# Side-chain changes in a minibinder against a DUF2383 domain-containing protein

The target is a DUF2383 domain-containing protein, represented by a sequence that may cover only one domain: MTYTNAEAREQLLEDLASATDQIAQSLACLAEAYEQLDEHTADQLEQSLFAPVQHAYGRARRAYTEFASRYGLPARSFESPSPGPESQDARALIERAGDAAGEADQAIGDLQDSMLPVEVGDPELRAGLSEVRALISEVPARARSLIRTVGR

Its site is a mostly helical surface bordered by a loop. The starting binder has 66 residues: MTEEELLEFLREAARTPGLSPTRAYRQYRRRVAASGDGDEDDALTMREFAFKLQDVEVEVWEEDNQ

Backbone model:
């Protein structure tokens, strides 16, 4: 099935919103994990995971909103998600945060790939997506590394 | 802390260079504790705080880039 440019932009926007929801999920999990950790480990989580994911979430939302506005497309708001199944285990929360960030990174990569042959995106969206990926690309590896240091 | 006080705090935090979300949250919790007979059950969790701060940061960014 062949999309028109308008239909392709609407699909792109929906896919970006879905990826942005995954970043929100990662952030929610990290915030919950923060509450359970000792101060030293919580500082590591903040520096290596929370800050870049928080920044990425804001940047993704801005990229979404700006793109929708530039092309007159319908936009939705972003809501705080639940962190998933109830868990008091900080290790499980950090693992899930890494998984969600990894899913977002992959989805944004797929978006970048889809924009090349059709040119339905634009330079500002491409820059925003690259900035988001730069912030989250290492989060899965950092999450796995931090999990190894979470107390017994 | 009233809703107006919370929004003012969040806007100040959003405009403070170098203030990490966890430091902002710790400052918030100290202010909640210091507000006298305040009910700590009304205090935001880190999760709630982070998402409210995010919304305010977007608003501040929009204001600065109008």
């Amino acid at each position: 099935m062949t999309y028109t440019n308008a239909e392709a932009r609407e699909q792109l926007l929906e896919d970006l919103a879905s990826a942005t929801d995954q970043i929100a999920q990662s952030l929610a999990c990290l915030a919950e994990a923060y509450e359970q950790l000792d101060e030293h480990t919580a500082d590591q989580l903040e520096q290596s995971l929370f800050a870049p994911v928080q920044h990425a979430y804001g940047r993704a939302r801005r990229a979404y909103t700006e793109f929708a506005s530039r092309y007159g497309l319908p936009a939705r708001s972003f809501e705080s998600p639940s962190p998933g199944p109830e868990s008091q285990d900080a290790r499980a929360l950090i693992e899930r945060a890494g998984d969600a960030a990894g899913e977002a990174d992959q989805a944004i990569g797929d978006l970048q790939d889809s924009m090349l042959p059709v040119e339905v995106g634009d330079p500002e969206l491409r820059a925003g997506l690259s900035e988001v990926r730069a912030l989250i690309s290492e989060v899965p590896a950092r999450a796995r590394s931090l999990i190894r240091t979470v107390g017994r | 802390m009233t809703e107006e006080e919370l929004l003012e705090f969040l806007r100040e935090a959003a405009r403070t260079p170098g203030l990490s979300p966890t430091r902002a949250y710790r400052q918030y919790r100290r202010r909640v504790a210091a507000s006298g007979d305040g009910d700590e059950d009304d205090a935001l969790t880190m999760r709630e705080f982070a998402f409210k701060l995010q919304d305010v940061e977007v608003e501040v960014w929009e204001e600065d880039n109008q």

On the target, Ala24, Leu27, Ala28, Ala31, Tyr34, Phe50 and Tyr57 offer largely nonpolar surface. Glu32, Glu35, Glu46 and Glu66 supply negative charge, Arg61 and Arg62 supply positive charge, and the loop includes Phe78, Ser80, Pro81 and Pro83.

All structures and effects described here come from computational prediction, not measurement. Changes are always in the binder, and each mutant is built on the best design so far.

## Polar contacts of helix 3 and the binder loops

Q54E alters binder Gln54, which rests against target Tyr57 and hydrogen-bonds to the backbone of target Gln54 and Gly58. This change in the binder is predicted to weaken binding. Glutamate keeps the Tyr57 contact but loses the backbone bonds, probably because it lacks the amide's hydrogen-bond donor, a loss that seems to matter in this background.

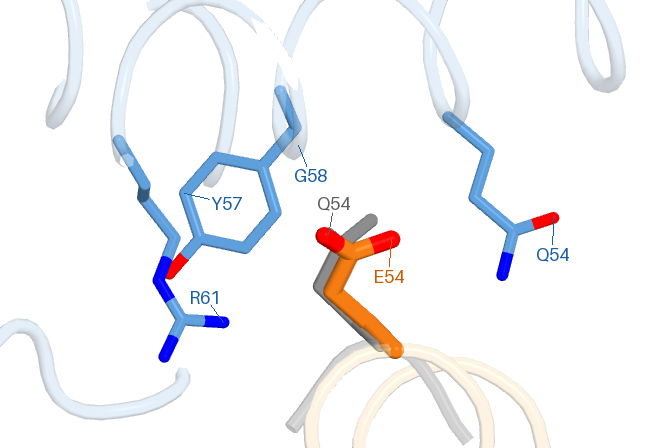
Q54E is shown with the old side chain in gray, the new in orange, and target Gln54, Tyr57, Gly58 and Arg61 in blue. Throughout, dashed lines are the polar contacts of just the one model drawn; the discussion ignores those that don't recur across predictions.

S20N and T45H replace loop residues that lie against target Glu46 and graze target Glu35, respectively. In predicted binding, the pair is a large step backward from the starting design. Asn20 hydrogen-bonds to target Glu46 and His45 to target Glu32, but binder Pro21 and Met46 leave target Phe50. The new polar bonds may not repay the lost nonpolar contact.

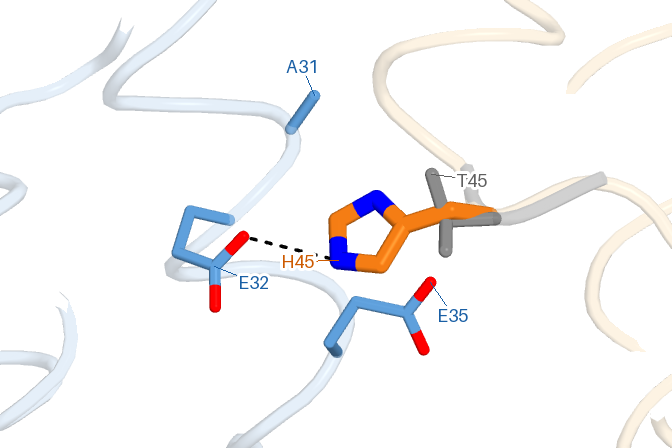
T45H is shown beside target Ala31, Glu32 and Glu35.

D55E lengthens a side chain salt-bridged to target Arg61, and D64E alters one with no stable target contact. Under these changes, predicted affinity goes down. Glu55 only brushes target Arg61 and Phe78, suggesting that the extra methylene misplaces the charge, although D64E is not tested separately.

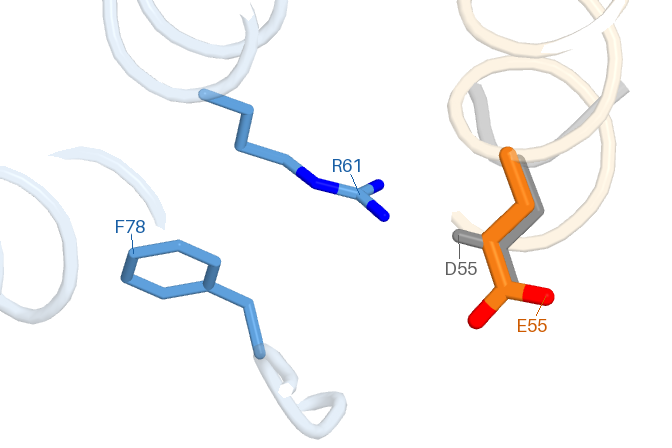
D55E is shown with target Arg61 and Phe78.

## The surface around target Ala31 and its flanks

R47S shortens binder Arg47, which covers target Ala28, Ala31, Glu32 and Pro83 and hydrogen-bonds to the Pro81 backbone. The change weakens modelled binding. Serine barely reaches the alanines, so arginine's length probably helps to fill this surface.

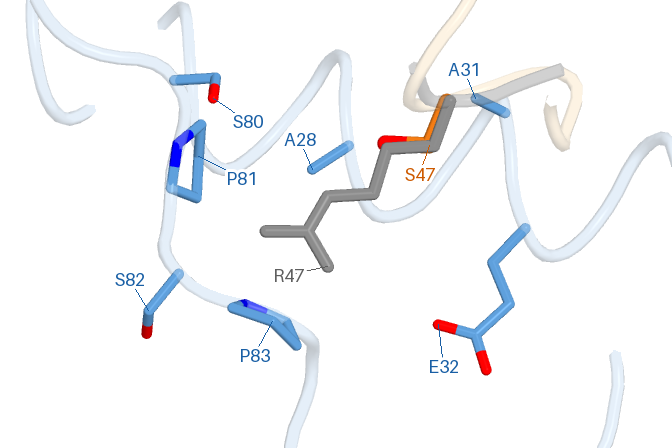
R47S is shown with target Ala28, Ala31, Glu32 and the loop from Ser80 to Pro83.

The next mutant combines T22H, at a residue touching target Tyr34 and Glu46, with M46R, at one nestled among target Ala31, Tyr34, Glu35 and Phe50. In computed binding, it falls far behind the starting design. The binder cannot be placed reliably, so its contacts are unknown. Burying a charge at position 46 is one possible cause, and crowding by histidine is another.

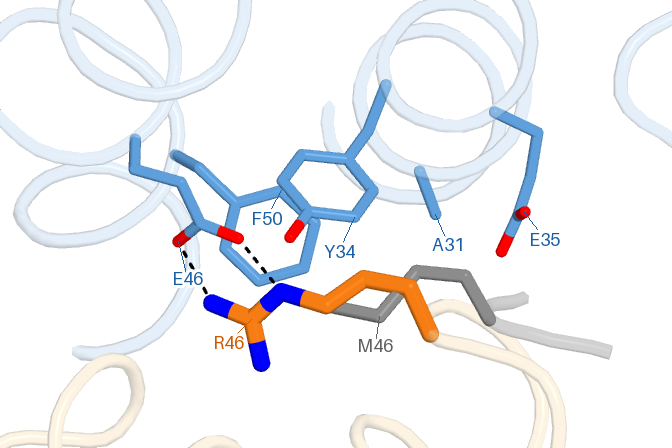
M46R is shown with target Ala31, Tyr34, Glu35, Glu46 and Phe50.

M46F puts a ring into that same pocket, while E62K reverses a charge that has no lasting target partner. Under this pair, predicted affinity rises sharply, and the mutant becomes the best design so far. Phe46 keeps methionine's neighbors, and Lys62 just grazes target Thr65. The ring plausibly fits better against target Tyr34 and Phe50, though this mutant alone cannot apportion the gain. Elsewhere, binder Thr22 gains a hydrogen bond to target Glu46, and binder Val58 and Trp61 reach target Arg61 and Thr65, respectively. The salt bridge from binder Arg26 to target Asp43 disappears, as do the bonds to the backbone of target Gly58 and Pro81.

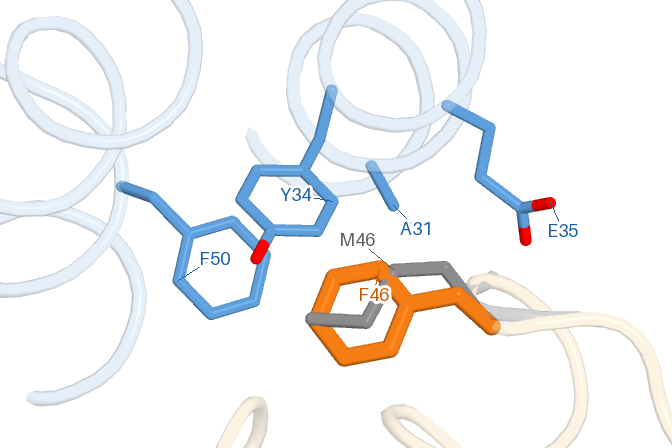
M46F is shown among target Ala31, Tyr34, Glu35 and Phe50.

R26D and R47F replace two binder arginines. Arg26 hydrogen-bonds to target Tyr34, and Arg47 now forms a salt bridge with target Glu32 while covering Ala28 and Ala31. Together the changes are predicted to weaken binding greatly. Asp26 holds no stable contact, and Phe47 meets the alanines and target Pro81 and Pro83 but cannot pair with Glu32. Either lost polar interaction could contribute.

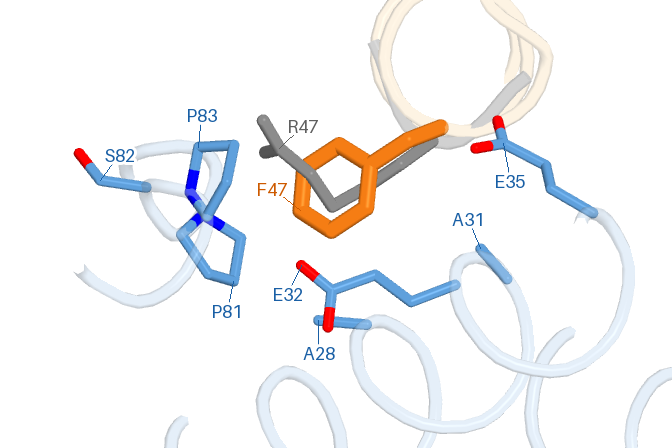
R47F is shown with target Ala28, Ala31, Glu32, Glu35, Pro81 and Pro83.

R47E reverses the charge facing target Glu32, and V58Y enlarges a residue lying against target Arg61. In modelled binding, this is a large step back from the best design so far. Tyr58 adds a hydrogen bond to target Thr65, but Glu47 sits close to the like-charged Glu32. Repulsion in place of a salt bridge is a likely cost, though the tyrosine's own effect is unknown.

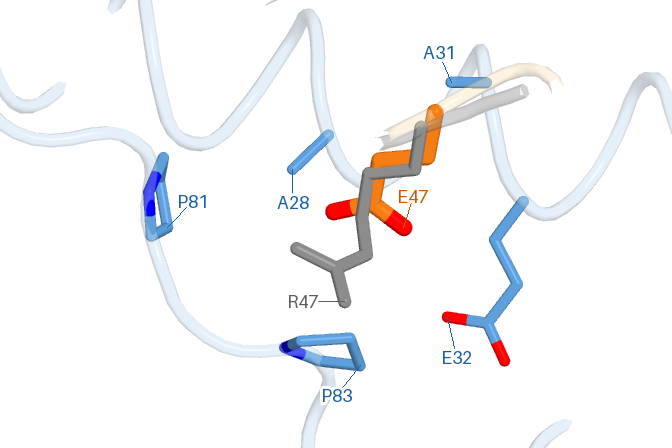
R47E is shown near target Ala28, Ala31 and Glu32.

R47I puts a branched hydrocarbon in place of the same arginine, and W61R replaces a ring spanning target Arg62, Thr65 and Glu66. Under these changes, expected affinity drops steeply. No dependable binding arrangement emerges. Losing the Glu32 bridge and bringing positive charge near target Arg62 are both plausible penalties.

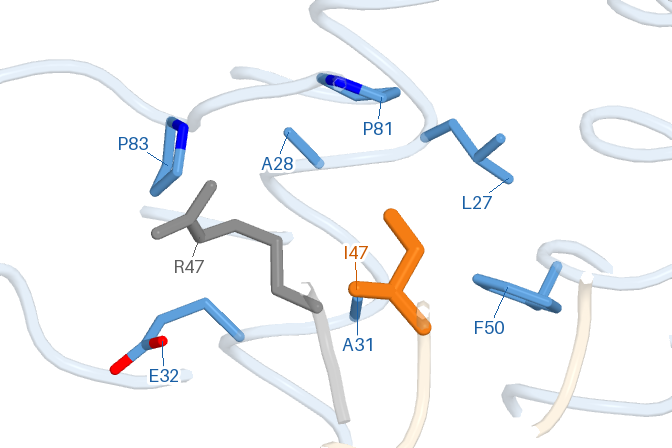
R47I is shown with target Leu27, Ala28, Ala31, Glu32 and Phe50.

P21A trims a proline touching target Phe50 and Gln54, while F46M returns methionine to the pocket by target Tyr34. These binder changes weaken predicted binding. Ala21 scarcely reaches proline's partners, whereas Met46 retains the ring's, and the bridge to target Asp43 returns. Thinner coverage of target Phe50 may explain the decline.

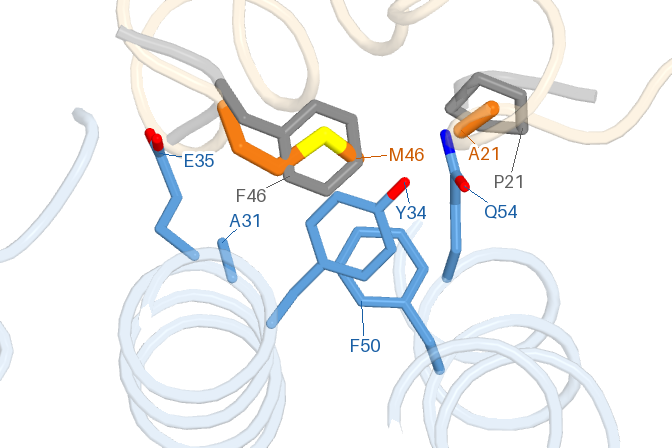
F46M and P21A are shown with target Ala31, Tyr34, Glu35, Phe50 and Gln54.

F46I places isoleucine in that pocket, and W61D replaces the tryptophan over target Arg62, Thr65 and Glu66. In terms of predicted binding, the mutant is a major setback. Ile46 keeps the same neighbors and Asp61 forms a salt bridge with target Arg62, but binder Thr22 loses its hydrogen bond and binder Val58 its contact. The charge pair apparently cannot make up for the missing aromatic surfaces.

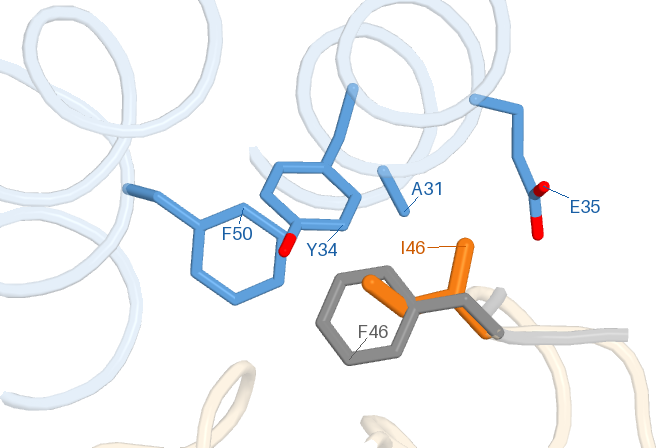
F46I is shown among target Ala31, Tyr34, Glu35 and Phe50.

P21M and R47Y replace the proline by target Phe50 and Gln54 and the arginine paired with target Glu32. Under them, computed affinity goes down. Met21 keeps only Phe50. Tyr47 covers arginine's surface and hydrogen-bonds to the backbone of target Pro81, but it is uncharged. The missing salt bridge or the loss of proline's rigidity could be responsible.

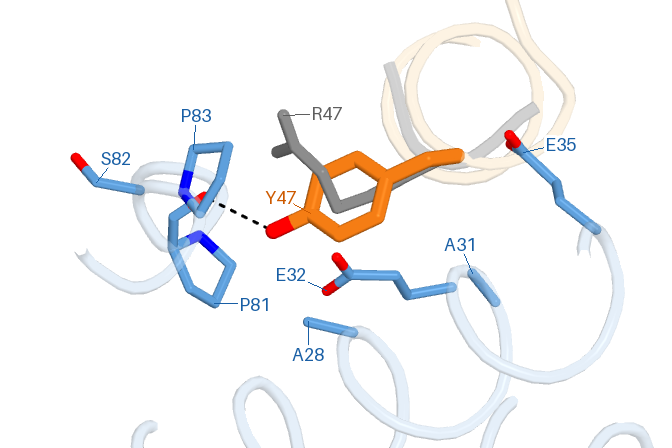
R47Y is shown with target Ala28, Ala31, Glu32, Glu35 and Pro81.

## The surface around target Phe50 and Tyr57

A50V enlarges binder Ala50, which only skims target Phe50. The change is predicted to strengthen binding and is carried forward in the best design so far. Val50 sits against target Leu27 and Phe50, so its added methyl groups probably fill a nonpolar gap. Binder Arg26 loses its hydrogen bond to target Tyr34, which suggests that bond is dispensable.

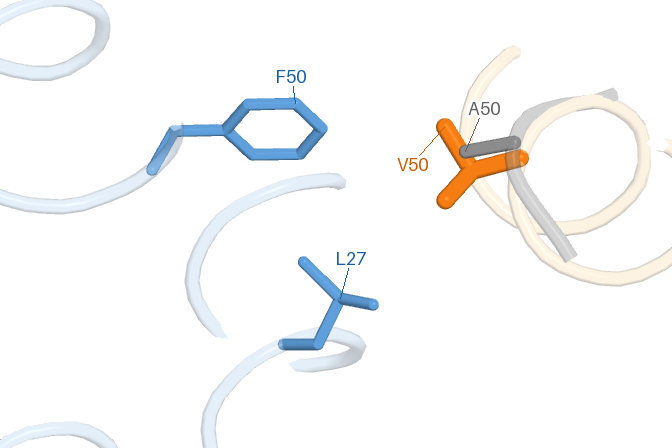
A50V is shown with target Leu27 and Phe50.

F46M, this time alone, replaces the ring among target Ala31, Tyr34, Glu35 and Phe50. In modelled binding, it is a large step backward. Methionine touches the same residues and its backbone even hydrogen-bonds to Glu35, so these contacts do not explain the loss. The mutant does isolate a preference for phenylalanine, perhaps because a broad, rigid ring fills the pocket better.

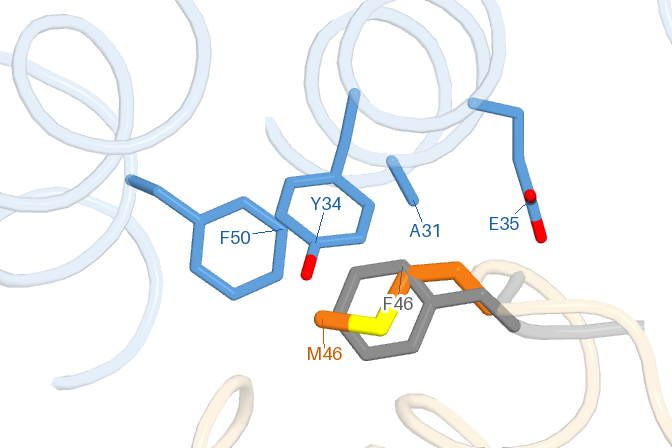
F46M is shown among target Ala31, Tyr34, Glu35 and Phe50.

P21A and Q54E alter the proline against target Phe50 and Gln54 and the glutamine that touches target Tyr57 and bonds to the backbone of target Gln54. Under the pair, predicted affinity holds about steady, and neither change is kept. Ala21 retains Phe50, while Glu54 stays on Tyr57 and hydrogen-bonds to target Gln54. Glutamate may be tolerated here because it finds this partner and the Gly58 bond is already absent.

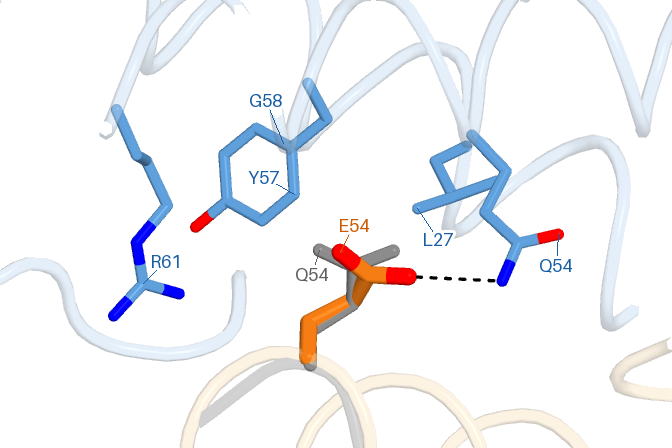
Q54E is shown with target Leu27, Gln54, Tyr57, Gly58 and Arg61.

F46Q makes the residue by target Tyr34 and Phe50 polar. It comes with F51W, which enlarges a ring surrounded by target Ala24, Leu27, Ala28, Tyr57, Ser80 and Pro81. These changes greatly weaken predicted binding. The binder's placement is uncertain, so contacts offer no explanation. Glutamine may be costly to bury, and tryptophan may be too large.

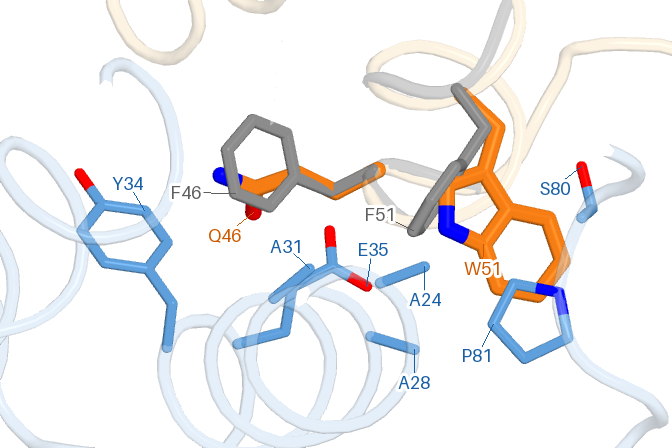
F51W and F46Q are laid onto the earlier design's pose, beside target Ala24, Ala28, Ala31, Tyr34, Glu35, Ser80 and Pro81.

## The loop between binder helices 2 and 3

D39E lengthens a loop residue with no persistent target contact. In predicted binding, it is neither a gain nor a loss, and it is not kept. Glu39 also finds no partner, as might be expected for a conservative change away from the interface.

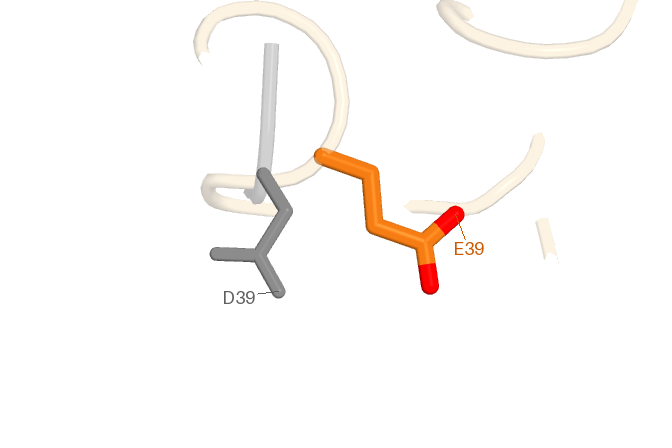
D39E is shown with no target residue close enough to be drawn.

## The interface as a whole

The best design overall carries M46F, A50V and E62K and is predicted to bind far better than the start. Its sequence is: MTEEELLEFLREAARTPGLSPTRAYRQYRRRVAASGDGDEDDALTFREFVFKLQDVEVEVWKEDNQ

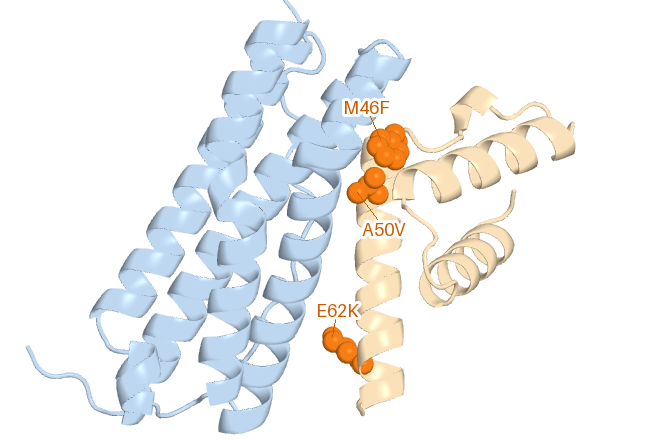
The final complex is shown with the target in pale blue, the binder in pale orange, and the side chains changed by M46F, A50V and E62K as orange spheres.

This confidently modelled interface rests mainly on binder helix 3. The predictions favor phenylalanine at binder position 46, against target Tyr34 and Phe50, and valine at 50, against target Leu27 and Phe50. At 47 they favor arginine, which covers target Ala28 and Ala31 and pairs with Glu32. Single changes support each of these choices, whereas Lys62 has no separately demonstrated benefit. Glutamine at 54 is favored over glutamate in the starting design, though that preference appears to depend on context.

Paired changes give less direct support for keeping binder Phe51 in its nonpolar pocket, Asp55 and Val58 beside target Arg61, and Trp61 over target Arg62, Thr65 and Glu66. The same holds for compact residues at binder positions 21 and 22. The predictions disfavor mutants that remove the ring at 46, put a short, neutral or acidic residue at 47, or give up nonpolar contact in exchange for new hydrogen bonds or salt bridges.